Designing a nanobody against a Rhizophagus Trm112p-domain protein

The starting design is a nanobody (VHH) with this sequence: QLQLVESGGGLVQAGGSMRLSCAASGSISGYLMGWHRQAPGKQRELVAAIKDDFTYYDDSVKGRFTISRDNTKNTVYLQMNSLKVEDTAVYYCARADKNRPGFAYWGQGTQVTVSS

Its target is a Trm112p-domain-containing protein from Rhizophagus: MRLVTHNMLQCHVKGCNSNNFPLQLSDVEIEIQETDFNPKFLRNMLSKLEWNALVKTALEINITTLPNVLPNDLDEEFLKMLHRVLLETHIKQGQMICPNCNHTYPIKDGIPNMLLSETET

This is the structural model for those sequences.
């Protein structure tokens, strides 16, 4: 699972309606997988990111290269750093925990399991 | 093994201020240092972090809490102002490992209780 994917995931347990994003990473295994740099795609994606959640999540995995506030000037150096963090950083194993209801979403072989039982829907 | 020892917790009235200290048995220079808290029945959450000139604050504490460090004393501080009952928790100091994701070294915590 890429960090861009994690930035889009929210707890969906029945009745979990606040403080349910971002999901907290726990016991994760990280792998770097190189992919082609596409600055046009990154510029388009920026408006869709939850930036503060991305910074928090990155810190949970020892990534400190993101600025606290999204800069107005998006130079190539910034976009290359963002590409590495957002698109090349993969969570292979571990879990995500809702900070509100404590529900655990496992990650296995890079795939987050977002399925819920009938009692949790 | 790196040891982290928190101090400065206690009872404080809402609207009050408190300063937490975290003494490290080794160097903190160049490491990501964090303050986390755990309220009863909640998950431990990152409150603030510092590495070199970089600082991070959770939205719930932004503008009220200030993280700082003294590398010569191997000490990290959390200045907490305008305290709320919701800030009641055990506060943990943590240091990241350069070679692994997440925070690897943890203190035993200090209790902060904010009374109305």
């Amino acid at each position: 699972m890429r960090l861009v994917t994690h930035n889009m995931l929210q707890c969906h347990v029945k009745g979990c309606n606040s403080n349910n994003f971002p999901l907290q990473l726990s016991d994760v295994e990280i792998e770097i997988q190189e992919t082609d740099f596409n600055p046009k795609f990154l510029r388009n994606m920026l408006s869709k990111l939850e930036w503060n959640a991305l910074v928090k999540t990155a810190l949970e995995i020892n990534i400190t290269t993101l600025p606290n506030v999204l800069p107005n000037d998006l130079d190539e150096e910034f976009l290359k750093m963002l590409h590495r963090v957002l698109l090349e950083t993969h969570i292979k194993q571990g879990q995500m925990i809702c900070p509100n209801c404590n529900h655990t979403y496992p990650i296995k072989d890079g795939i987050p399991n977002m399925l819920l039982s009938e009692t949790e829907t | 093994q790196l040891q982290l020892v928190e101090s400065g917790g206690g009872l404080v009235q809402a609207g009050g201020s408190m300063r937490l200290s975290c003494a490290a048995s080794g160097s903190i220079s160049g490491y990501l240092m964090g303050w986390h808290r755990q309220a009863p029945g909640k998950q431990r959450e990152l409150v603030a972090a510092i590495k070199d000139d970089f600082t991070y604050y959770d939205d719930s504490v932004k503008g009220r809490f200030t993280i700082s460090r003294d590398n010569t004393k191997n000490t990290v501080y959390l200045q907490m102002n305008s305290l709320k009952v919701e800030d009641t928790a055990v506060y943990y100091c943590a240091r990241a490992d350069k070679n692994r994701p997440g925070f690897a070294y943890w203190g035993q915590g200090t209790q902060v209780t904010v009374s109305s």

All structures and outcomes here are computed predictions, and none has been confirmed by experiment. Numbering runs sequentially along each chain, with no antibody scheme, and residues belong to the binder unless marked as the target's.

The nanobody sits against a target helix and the loop after it. L32, L46, F54 and Y56 gather around target L59, while D58 forms a salt bridge with target K56. CDR2 hydrogen-bonds to target T64 and N68, and the CDR3 backbone to target E60 and N62. The framework reaches target Q24, I97 and N102. Each round makes one or more swaps in the parent, the best design so far.

Round 1. Problem: What does G102Q do in CDR3? Solution: Predicted binding is much stronger, and this variant becomes the parent. Glycine makes a backbone hydrogen bond with target E60, whereas glutamine only grazes target D27, V28, E60, I61 and N62. P101 also loses contact with target I61. These light contacts do not explain so large a gain.

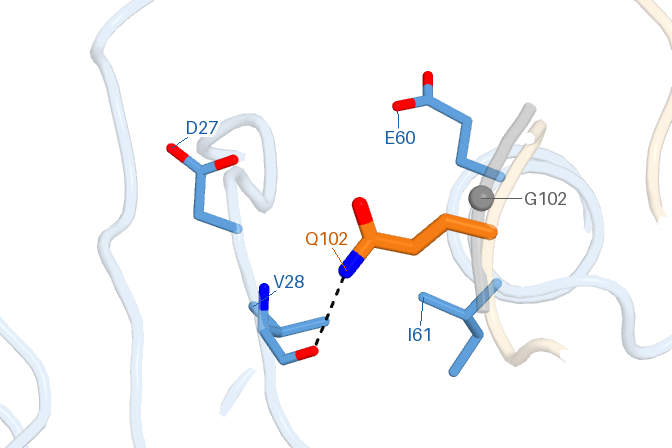
G102Q is shown with the old side chain in gray, the new one in orange, and target D27, V28, E60 and I61 in blue. In every panel, a dashed line is a polar contact in that particular model; the text follows the consensus of the predictions, so the two can differ.

Round 2. Problem: How do K51E in CDR2 and Q102N in CDR3 fare together? Solution: The pair scores below the parent and is dropped. E51 keeps lysine's contact with target T64 and adds a hydrogen bond, while the shorter N102 bonds to the backbone of target V28. Extra hydrogen bonds thus guarantee no gain, and either the charge reversal or the shortening could be responsible.

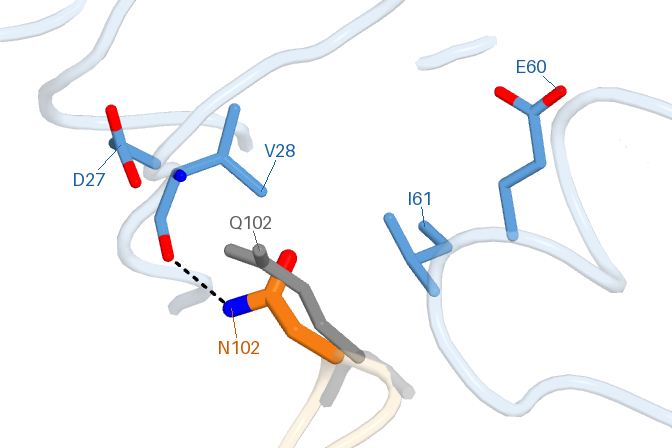
Q102N is shown beside target D27, V28, E60 and I61.

Round 3. Problem: What follows from Y56V in CDR2? Solution: The swap is predicted to be severely damaging, so the parent stays. Tyrosine lies across target V55, K56 and L59, but the valine variant cannot be placed reliably on the target. A small, branched side chain probably cannot cover the helix as the ring does.

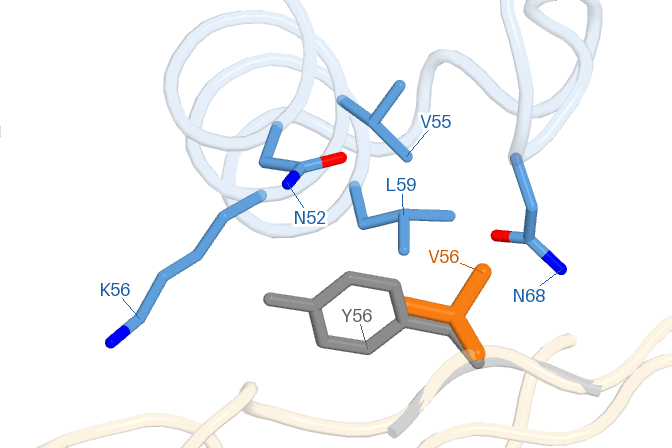
Y56V is laid onto the parent's pose near target V55, K56 and L59.

Round 4. Problem: What happens when Y56I accompanies P101M in CDR3? Solution: Predicted affinity is far lower, and neither swap is kept. In the parent, Y56 covers the target helix and P101 rests on target I30; the variant has no dependable placement. Losing the ring is a plausible cause, given round 3, but methionine's effect cannot be separated.

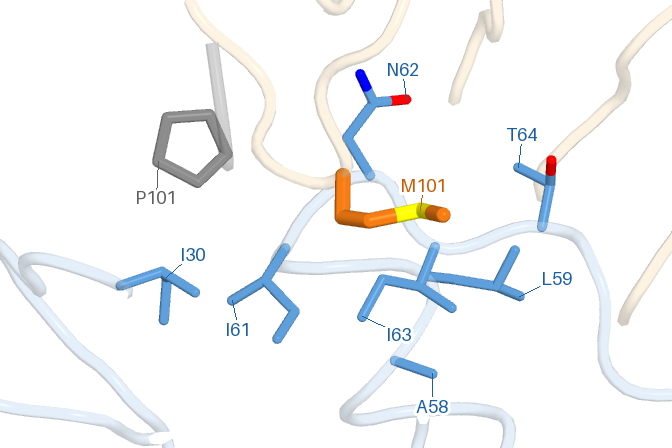
P101M is overlaid on the parent's pose near target I30, I61 and I63.

Round 5. Problem: How does CDR3 respond to K98I with P101Q? Solution: The combination is predicted to be strongly deleterious and is discarded. K98 only brushes target N62 in the parent, and P101 meets target I30. The variant's position is too uncertain to assign new contacts. Removing proline may loosen the loop, though neither swap is tested alone.

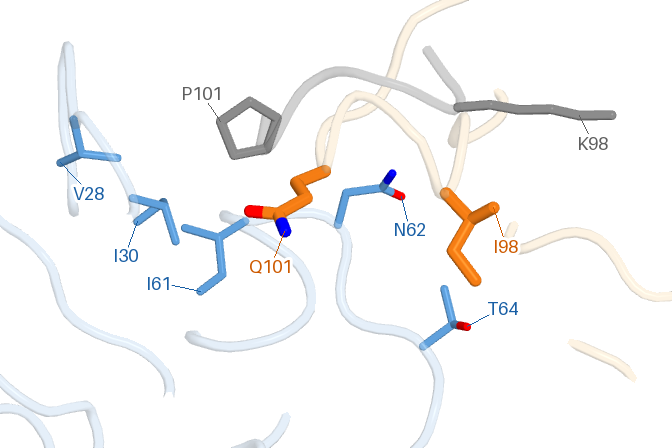
P101Q and K98I appear with target V28, I30, I61, N62 and T64.

Round 6. Problem: What is the effect of F103Y in CDR3? Solution: Predicted binding is much weaker, leaving the parent unchanged. Phenylalanine leans against target E60, and with tyrosine no trustworthy arrangement emerges. The only addition is a hydroxyl, which suggests that the ring's tip lacks room or a partner for a polar group.

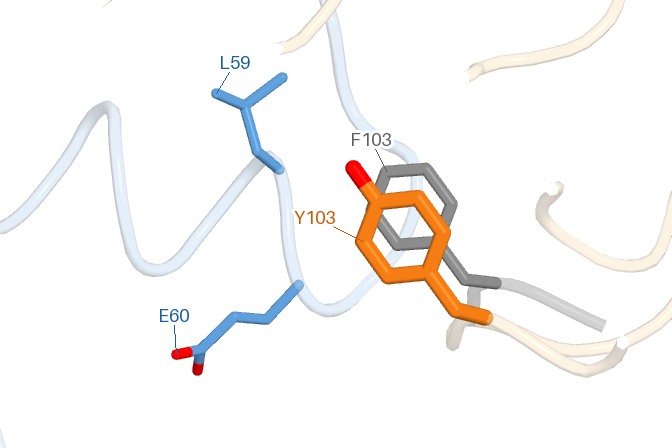
F103Y is drawn with target L59 and E60.

Round 7. Problem: What comes of F54Y in CDR2 with K98L in CDR3? Solution: The pair is predicted to be advantageous, and both swaps enter the parent. Y54 preserves the ring's contacts with target L59 and N68 and adds a hydrogen bond to that asparagine. L98 has no consistent contact, where lysine skimmed target N62. The new bond is an appealing explanation, but the credit belongs to the pair.

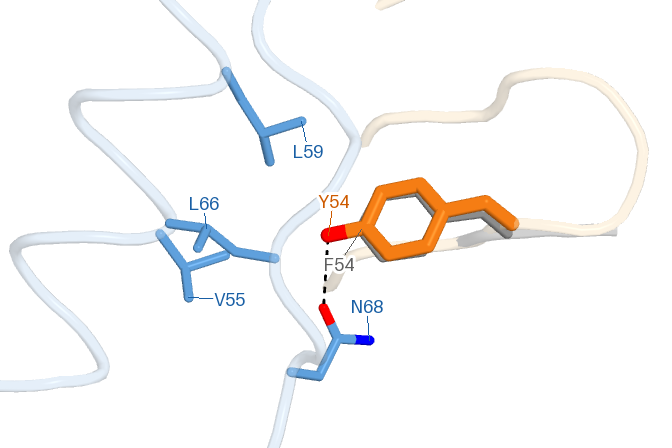
F54Y appears among target V55, L59, L66 and N68.

Round 8. Problem: How does D58P in CDR2 compare with the parent? Solution: It scores far below and is set aside. Aspartate pairs with the positive charge of target K56, which proline cannot do, and the variant's placement becomes unreliable. The lost salt bridge is a likely cause, although proline's constraint on the backbone may also matter.

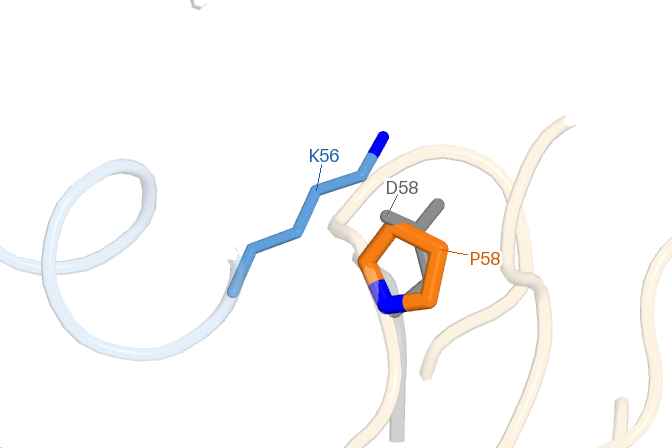
D58P is shown next to target K56.

Round 9. Problem: What do L32W in CDR1 and Y56L in CDR2 do together? Solution: Predicted affinity is much lower, so both are dropped. W32 keeps leucine's contacts with target L59 and T64 and adds target V55, while L56 meets the same helix residues as tyrosine. The binder shifts, however. D59 gains a salt bridge to target K56 and L46 reaches target E60, but D58 comes near that glutamate's like charge. H36 loses the hydrogen bond it makes to target E60 in the parent, and Q43 leaves target I97 and N102. Redistributing bulk seems to disturb the wider interface.

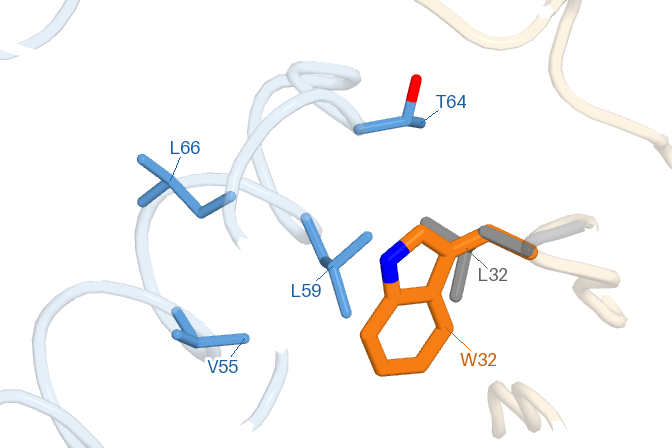
L32W is shown with target V55, L59, T64 and L66, the old binder laid onto the new pose.

Round 10. Problem: What does Y56E bring to CDR2? Solution: It is predicted to be highly deleterious and is not kept. Glutamate might in principle pair with target K56, but no credible complex results. As with valine, the likely loss is the ring's broad cover over the nonpolar target residues V55 and L59.

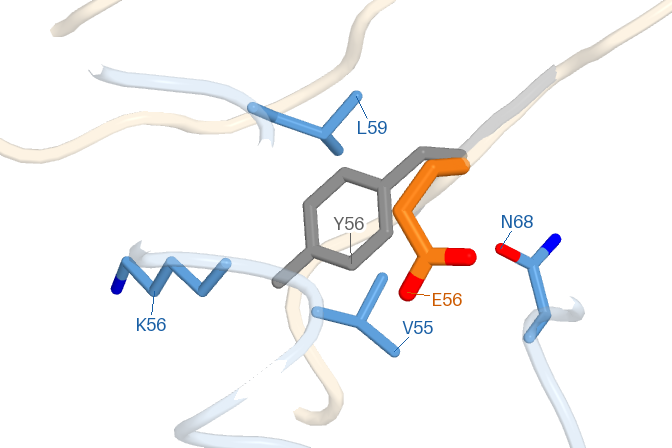
Y56E is superimposed on the parent's pose beside target V55, K56, L59 and N68.

Round 11. Problem: How does D97W in CDR3 fare? Solution: The swap is predicted to be neutral, and the parent retains aspartate. Either residue hydrogen-bonds to target N62 through its backbone, which probably explains why such different side chains perform alike. P101 regains contact with target I61, without a clear benefit.

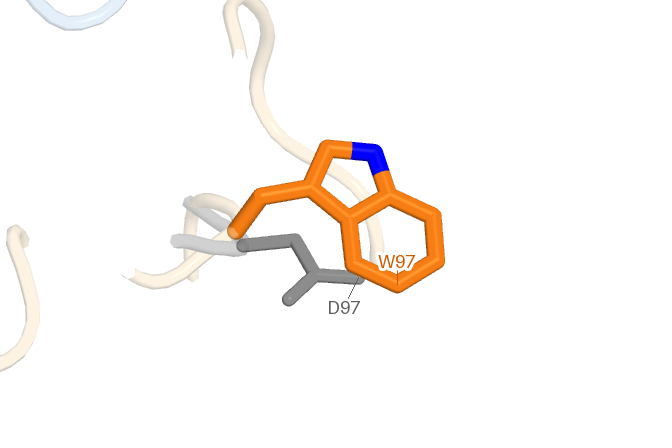
D97W is shown with no target residue close enough to draw.

Round 12. Problem: What happens with Y54F and Q102G, which restore the starting residues? Solution: The variant scores far below the parent and is dropped. F54 still touches target L59 but loses target N68. In the current parent, Q102 bonds to the backbone of target D27 and rests on target V28; glycine instead bonds to the backbone of target E60. H36 and F103 both lose that glutamate, while P101 gains target I61. This round alone cannot apportion the loss.

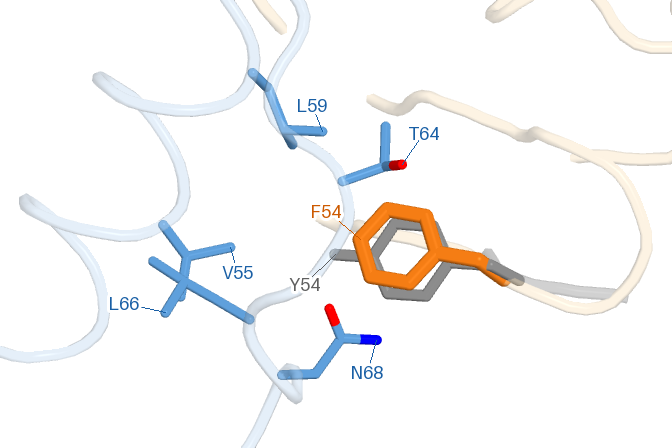
Y54F is drawn among target V55, L59, T64, L66 and N68.

Round 13. Problem: What does Q102G do by itself? Solution: Predicted binding is again much weaker, so glutamine stays. Glycine trades target D27 and V28 for backbone hydrogen bonds with target E60 and N62. Y54 gains a bond to the backbone of target L66 and P101 meets target I61, but A96 loses target N62, and H36 and F103 again lose target E60. Glutamine may help by holding CDR3 in a shape that supports these other contacts.

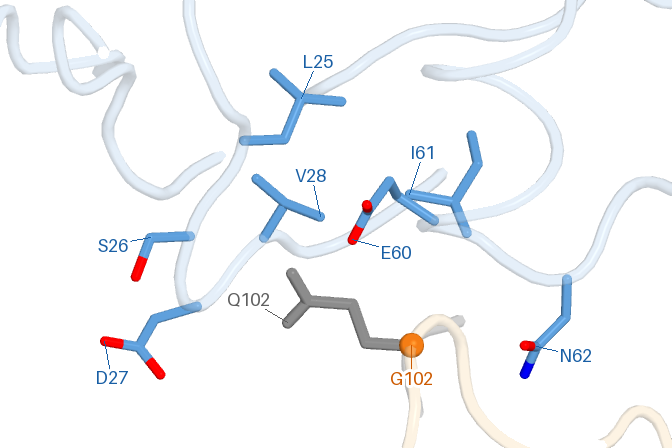
Q102G appears with target D27, V28, E60, I61 and N62.

Round 14. Problem: What results from T55A in CDR2 with F103Y in CDR3? Solution: Together they are predicted to be very damaging, and the parent stands. T55 bonds through its backbone to target N68 and F103 contacts target E60, but the variant's placement is unresolved. Alanine could in principle keep a backbone bond, and F103Y alone was costly in round 6, so tyrosine may be enough to explain this.

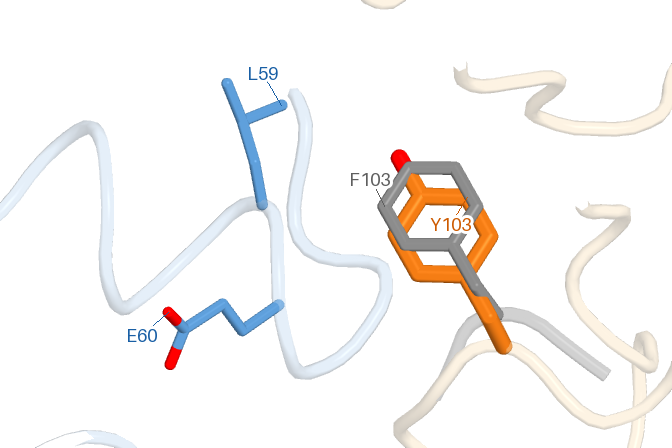
F103Y is shown beside target L59 and E60.

Round 15. Problem: How do R100T and F103A fare in CDR3? Solution: Predicted affinity is far lower, and neither is carried forward. In the parent, R100 lightly touches target N62 and F103 lies against target E60; the variant yields no reliable contacts to compare. Removing the ring may leave a gap, though a cost from threonine cannot be excluded.

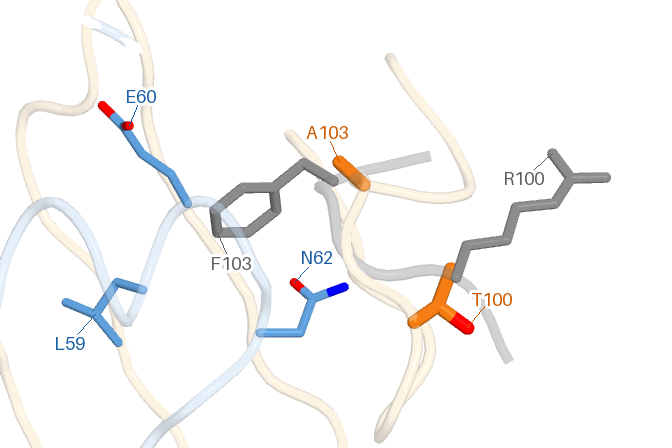
F103A and R100T appear with target L59, E60 and N62.

Round 16. Problem: What follows from P101Y in CDR3? Solution: The swap is predicted to be highly beneficial and joins the parent. Proline reaches only target I30, whereas tyrosine spreads over target I30, I32, I61 and I63. A broad ring probably buries this hydrophobic patch more completely. Elsewhere, K51 gains a hydrogen bond to target T64, and Q102 loses its contact with target V28.

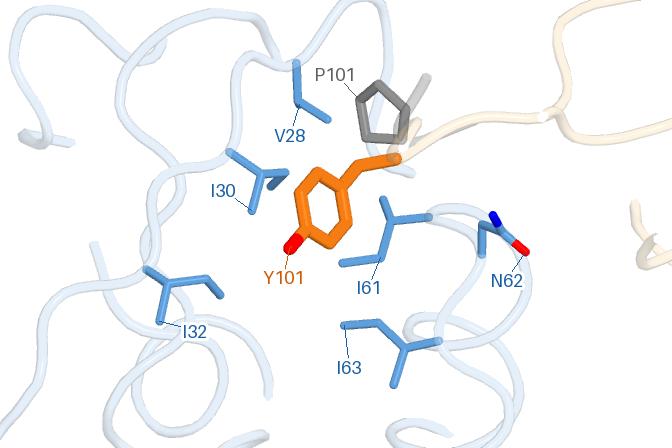
P101Y is drawn with target I30, I32, I61 and I63.

Round 17. Problem: What is the effect of Q102W in CDR3? Solution: Predicted binding is far weaker, and glutamine is retained. Q102 now only skims target E60, I61 and N62, yet with tryptophan the binder cannot be positioned with confidence. The bulky ring may not fit, since sparse contact need not mean free space.

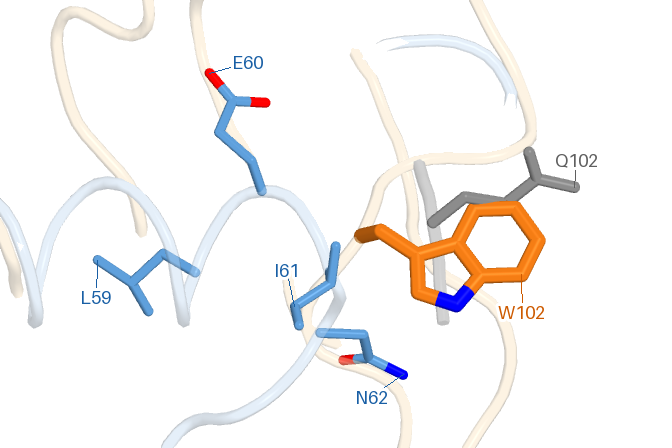
Q102W is laid onto the parent's pose near target L59, E60, I61 and N62.

Round 18. Problem: What do K51N in CDR2 and Y101L in CDR3 do together? Solution: They score far below the parent and are discarded. K51 touches and hydrogen-bonds to target T64, and Y101 covers the target's isoleucine patch; where the variant sits is uncertain. Both replacements are shorter and may fall short of those partners, but their effects cannot be separated.

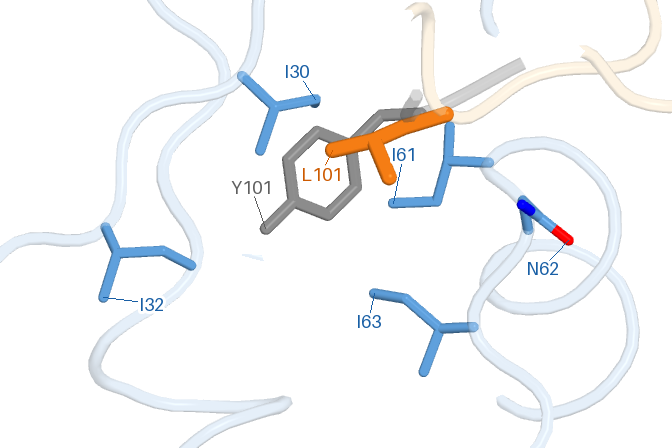
Y101L appears among target I30, I32, I61, N62 and I63.

The best design comes from round 16, carries F54Y, K98L, P101Y and G102Q, and has far stronger predicted binding than the start: QLQLVESGGGLVQAGGSMRLSCAASGSISGYLMGWHRQAPGKQRELVAAIKDDYTYYDDSVKGRFTISRDNTKNTVYLQMNSLKVEDTAVYYCARADLNRYQFAYWGQGTQVTVSS

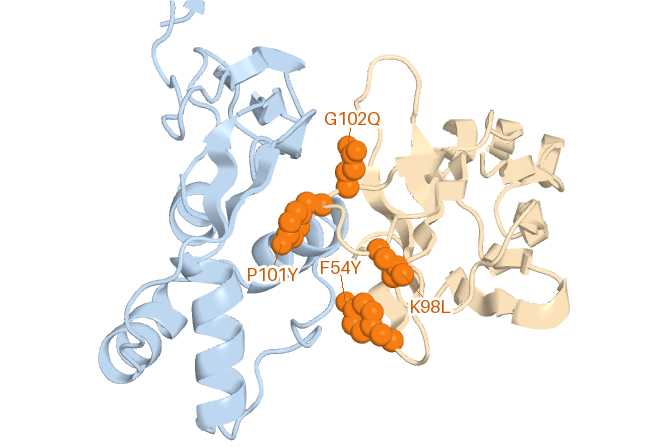
The final complex shows the target in pale blue and the binder in pale orange, with side chains that differ from the start as orange spheres.

The predictions favor aromatic cover on two nonpolar areas of this target. Y101 spans target I30, I32, I61 and I63, while Y56 and Y54 join L32 and L46 around target L59. Polar partners border these areas: D58 for target K56, H36 for target E60, K51 for target T64, Y54 for target N68 and Q43 for target N102. In CDR3, glutamine is favored at 102 despite its light contacts, and phenylalanine at 103. Position 97, which engages the target through its backbone, accepts even tryptophan.

The predictions disfavor valine or glutamate at 56, proline at 58, glycine or tryptophan at 102, and tyrosine at 103. Isoleucine or leucine at 56, methionine, glutamine or leucine at 101, and alanine at 103 also look risky, though each appears only alongside another swap.